How can a small helical protein hold on to a surface where greasy side chains lie among charged groups and exposed backbone? That was the problem posed by the strands and loops of a DUF4232 domain-containing protein from Amycolatopsis.

The target sequence was: MSLSVGQVELALGHRASVLTLTNRDTTPRKVTDYPDLKVLADDGTPMDIEVKHGTSYFAGDFGPQNLTLQPGEKALAVLSWSATVTSGDKQTGAAISVVPAPGEPAQKQPIETDVGTTGTVTVSSWATKIRM

The starting minibinder, 77 residues long, was: QDSGFEEFLEFLKENGYDVFLEALNNEEITDEDLEKIFDSMVDGFRRMFPDDPERVRELRAFFRARLRLRRQIRAAQ

Every structure and binding outcome here was predicted, and none was tested by experiment. Each mutant was made from the baseline, the best design up to that point, and all replacements were in the binder.

Grafting R to K at position 66 and Q to E at position 77 onto the starting design left its predicted grip about the same. Both new residues kept their hydrogen bonds to the target's backbone, lysine at Y57 and glutamate at I130, which may explain the tolerance. The baseline stood.

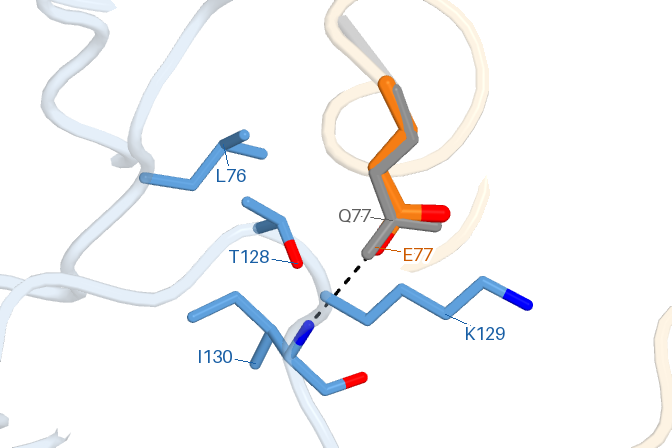
Q to E at position 77, with the old side chain gray, the new one orange, and target residues, including L76, K129 and I130, blue. Only one of the repeated predictions is pictured each time, with dashes for its possible hydrogen bonds; the text goes by what most predictions agree on, which may be fewer bonds.

Modeling suggested that, with R to S at position 66 and L to H at position 69, the binder lost a great deal of affinity. No reliable bound structure emerged. The leucine had nestled against target A16, V18 and F58, a greasy patch that probably suited histidine poorly, although shortening residue 66 could also have mattered.

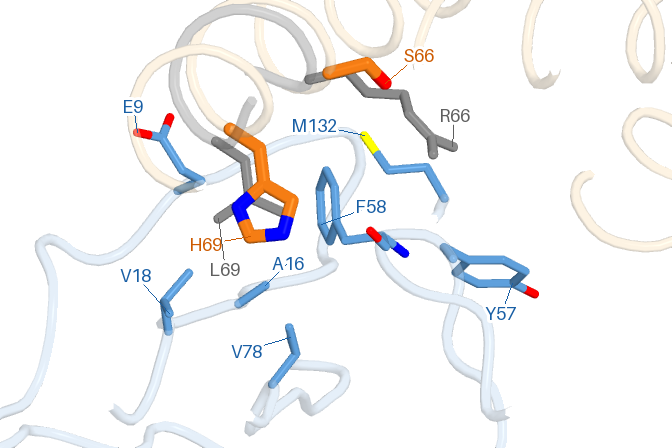
L to H at position 69 and R to S at position 66, with target A16, V18, Y57 and F58.

With G to R at position 4 and L to M at position 9, binding was predicted to go up. Arginine made no lasting contact, and methionine lay against target Y57 as leucine had, so the contacts offered no explanation. Removing a flexible glycine may have steadied the first helix. This mutant became the baseline.

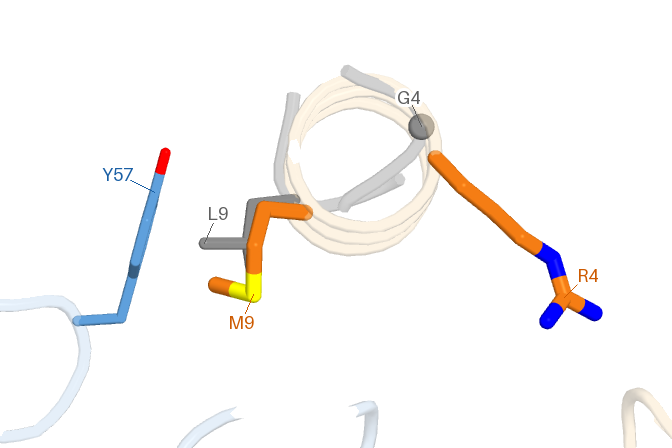
L to M at position 9 and G to R at position 4, with target Y57.

The mutant with D to F at position 2 and L to F at position 21 was expected to be less able to bind, and was dropped. Aspartate, in the opening loop, had hydrogen-bonded to target H14, S82 and T84, which a phenyl ring could not do. Residue 21 only grazed target M132 either way, making those lost bonds the likelier cause.

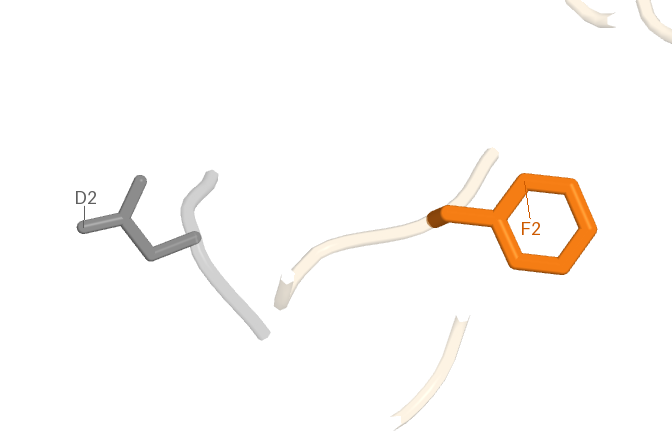
D to F at position 2, with the old binder laid onto the new pose.

Introducing E to D at position 27 and A to V at position 76 left the modeled grip essentially unchanged. The shorter acid gave up a salt bridge to target K129, while valine kept touching target L76 and also reached T20. Perhaps loss and gain canceled. Neither replacement was kept.

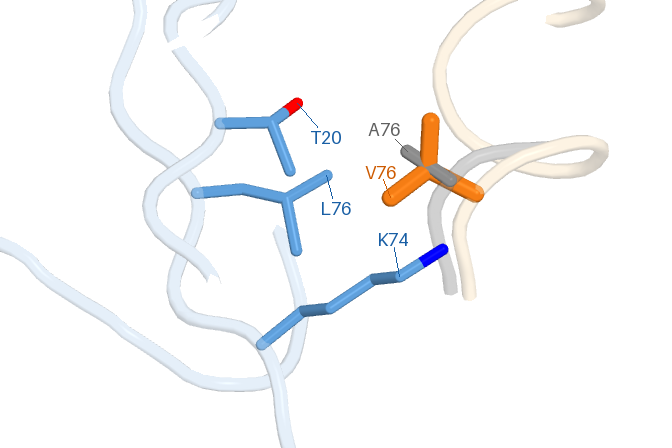
A to V at position 76, with target T20, K74 and L76.

Modeling suggested that, after L to F at position 21, E to R at position 27 and R to E at position 66, affinity fell sharply. The binder could not be placed with confidence. Arginine might have repelled target K129, the old glutamate's partner, and an acid at 66 might have fitted badly against target F58 and M132. The baseline stayed.

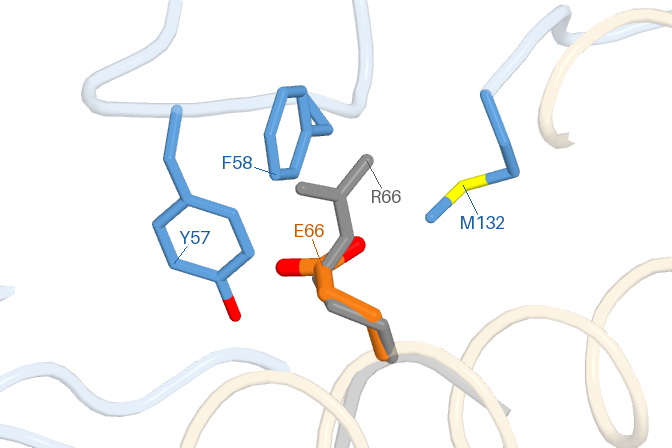
R to E at position 66, with target Y57, F58 and M132.

When L to R at position 24 and R to I at position 68 were applied, predicted binding went far down, leaving no trustworthy complex to inspect. Leucine had rested on target M132, and arginine on target E9. Putting a charge beside the greasy partner and a hydrocarbon beside the acid plausibly mismatched both. The pair was discarded.

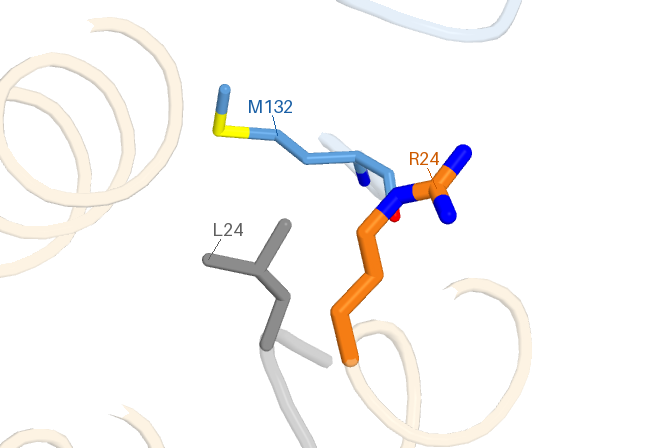
L to R at position 24, with target M132.

The mutant carrying E to I at position 58 and Q to F at position 72 was predicted to bind less well, and was set aside. Residue 58 still touched target L12. Further along the fourth helix, phenylalanine lay on target G6 and V18 but forfeited glutamine's hydrogen bonds to target E9 and the Q7 backbone, apparently a poor trade.

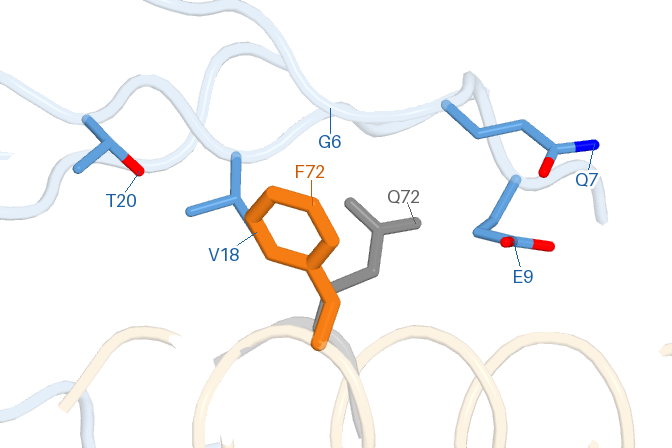
Q to F at position 72, with target G6, Q7, E9 and V18.

Grafting F to K at position 5 and Y to E at position 17 onto the baseline loosened its computed grip. Phenylalanine had spanned target L12, H14 and Y57, whereas lysine merely brushed H14. Residue 17 lost only a glancing contact with target Y57, so the missing packing at 5 seemed more important. Neither went forward.

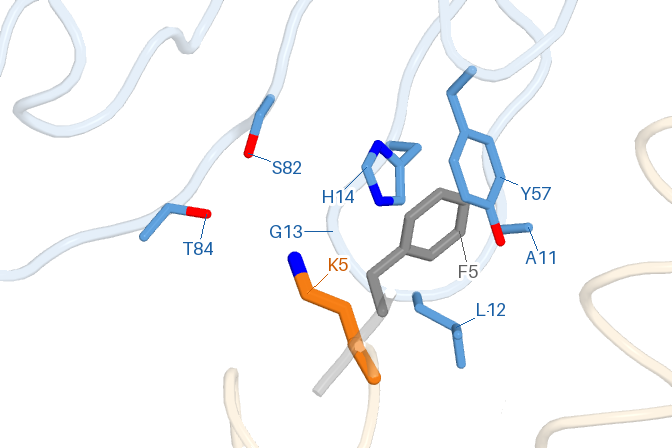
F to K at position 5, with target L12, H14 and Y57.

Modeling indicated that, with N to M at position 25, E to Q at position 27 and E to Y at position 58, the binder lost affinity. Methionine reached target F58, and tyrosine stayed against target L12. But asparagine's hydrogen bond to the backbone of target M132 vanished, as did residue 27's salt bridge to target K129, probably outweighing the new packing. The baseline held.

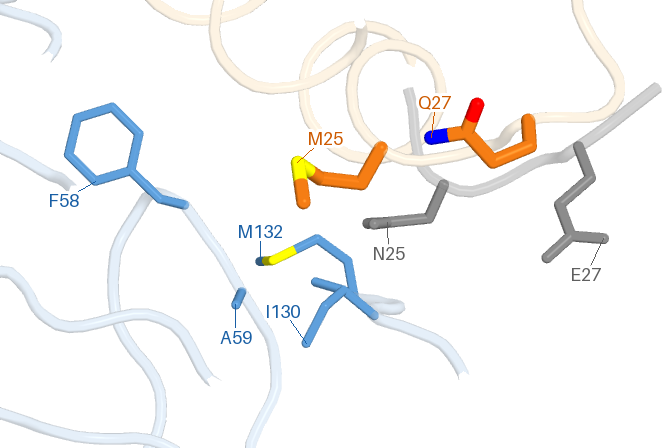
N to M at position 25 and E to Q at position 27, old binder overlaid on the new pose, with target F58, I130 and M132.

With E to Q at position 6, F to R at position 8 and M to F at position 9, binding was expected to go down. Arginine still leaned on target L12, but residues 6 and 9 both lost touch with target Y57, suggesting a less well seated first helix. These replacements were left behind.

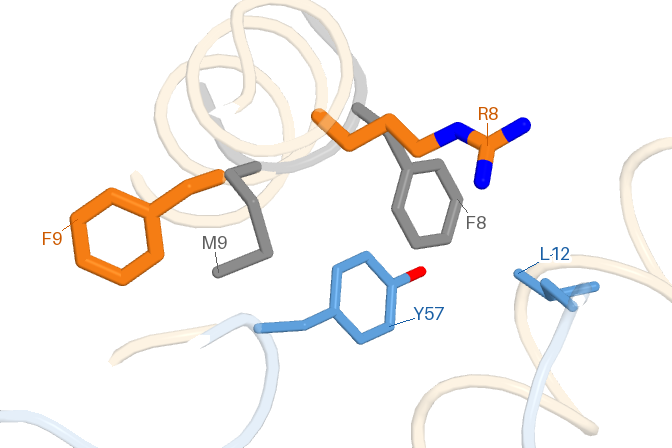
F to R at position 8 and M to F at position 9, old binder overlaid on the new pose, with target L12 and Y57.

The mutant with F to L at position 5 and R to M at position 66 was predicted to be better able to bind, and became the baseline. Leucine preserved the contacts with target L12, H14 and Y57. Methionine surrendered arginine's hydrogen bond to the target's Y57 backbone but stayed against F58 and M132, where an uncharged chain was plausibly easier to bury. Binder Q1 also picked up target L12 and G13. Neither replacement could be credited alone.

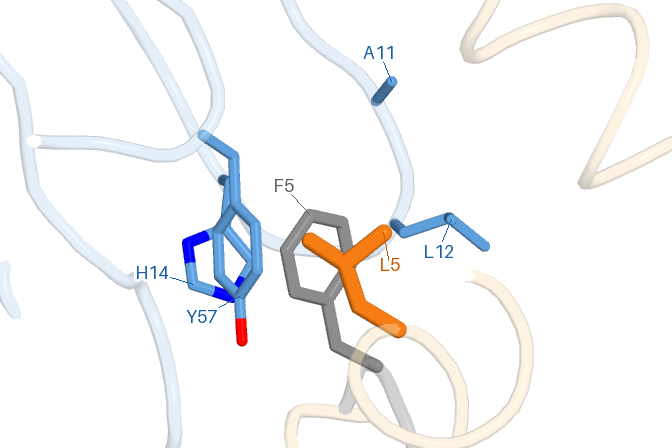
F to L at position 5, with target A11, L12, H14 and Y57.

Adding E to W at position 58 and I to L at position 73 weakened the predicted grip. Both residues kept their partners, and leucine even added target V18, so the local contacts did not explain it. Elsewhere, binder Q1 let go of target L12 and G13, and binder L24 left target M132. The mutant was dropped.

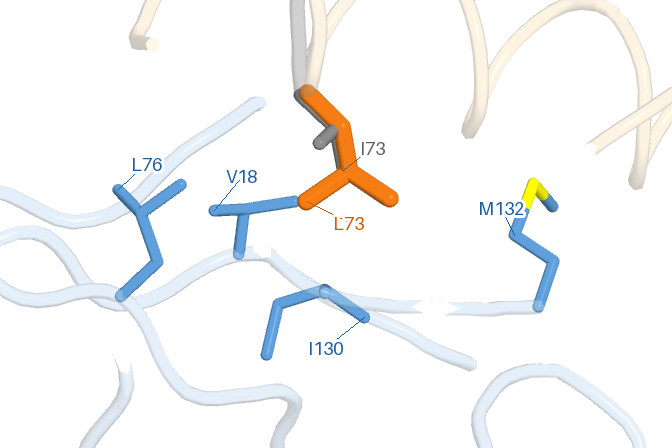
I to L at position 73, with target V18, I130 and M132.

Modeling suggested that, upon L to F at position 21 and L to M at position 24, affinity declined. These second-helix residues met target M132 much as before. A backbone hydrogen bond from binder A76 to target K74 disappeared, but the cause remained unclear. The baseline was retained.

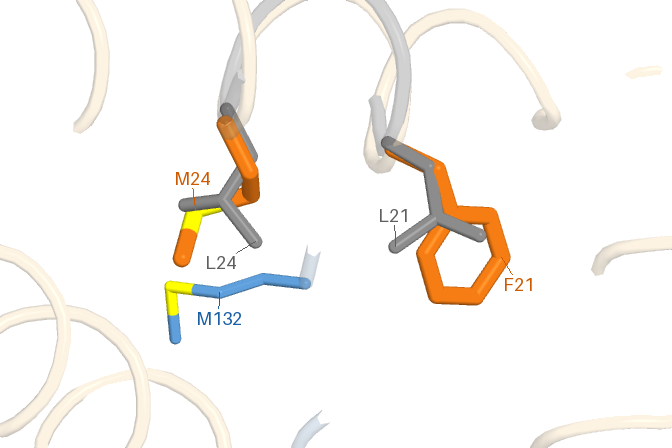
L to M at position 24 and L to F at position 21, with target M132.

When D to N at position 2, L to Q at position 5 and Y to F at position 17 were applied, computed binding went down. Glutamine formed hydrogen bonds to target H14 and the L12 backbone, but residue 2 lost its bonds to target H14, S82 and T84, and residue 17 no longer grazed target Y57. The new bonds apparently could not compensate, and nothing was kept.

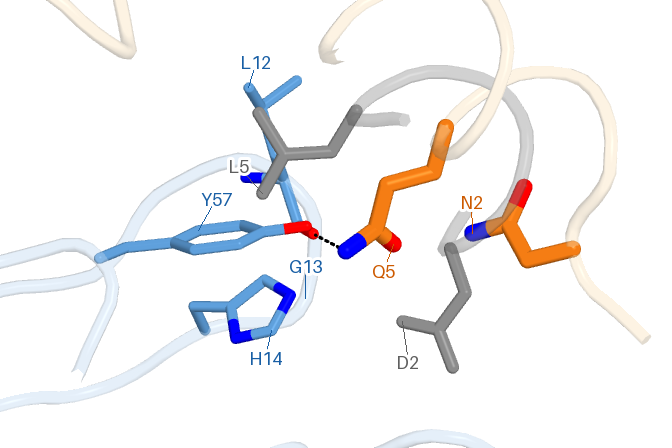
L to Q at position 5 and D to N at position 2, old binder overlaid on the new pose, with target L12, H14 and Y57.

The mutant with A to D at position 76 and Q to K at position 77 was expected to bind more weakly, and was passed over. Aspartate touched target K74 but not target L76. Lysine lost all of glutamine's contacts, including the hydrogen bond to the target's I130 backbone, perhaps because target K129 repelled it.

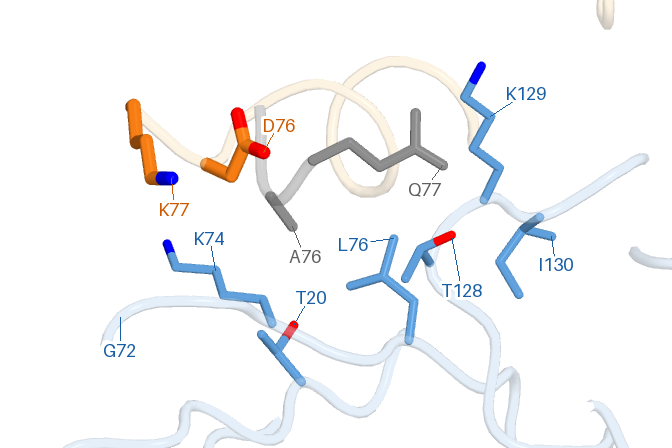
A to D at position 76 and Q to K at position 77, with target K74, L76, K129 and I130.

Grafting on L to M at position 5, E to D at position 6 and R to N at position 68 improved the predicted grip. Methionine still covered target L12, H14 and Y57, and aspartate hydrogen-bonded to that tyrosine, which glutamate had only skimmed. Asparagine exchanged arginine's salt bridge with target E9 for a hydrogen bond, while binder Q72 and I73 both gained target V18. The shorter polar side chains may have allowed a closer fit, though none was tried alone. All three were carried forward.

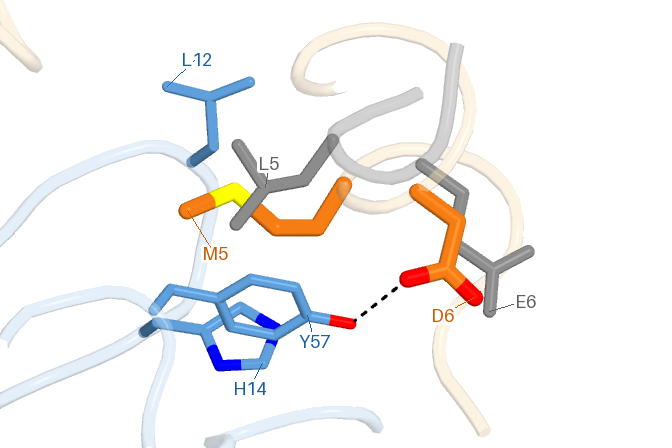
L to M at position 5 and E to D at position 6, with target L12, H14 and Y57.

That mutant was the best overall, predicted to bind far better than the start, from which it differed by carrying R4, M5, D6, M9, M66 and N68.

Its sequence was: QDSRMDEFMEFLKENGYDVFLEALNNEEITDEDLEKIFDSMVDGFRRMFPDDPERVRELRAFFRAMLNLRRQIRAAQ

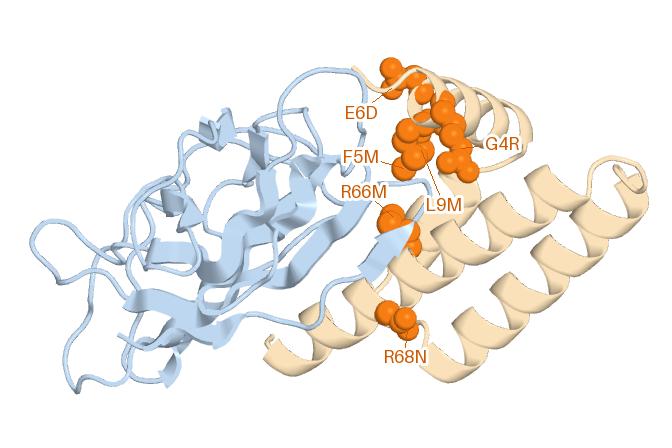
The whole final complex, with the target pale blue, the binder pale orange, and side chains that differ from the start as orange spheres.

So what did this target want? Because replacements always came in groups, the lessons for single positions remained inferences. The predictions favored nonpolar side chains at binder positions 5, 8 and 9, around target L12, H14 and Y57, and at 62, 66, 69 and 73, across target A11, V18, F58 and M132.

Around that packing, they favored polar partners: binder D2 for target H14, D6 for target Y57, N25 for the target's M132 backbone, E27 for target K129, N68 and Q72 for target E9, and glutamine or glutamate at 77 for the target's I130 backbone. They disfavored mutants that put polar or charged residues at 5, 24, 69 or 76, serine or glutamate at 66, or positive charges near target K129, as well as those that traded the polar contacts at 2, 25, 68 or 72 for greasy bulk.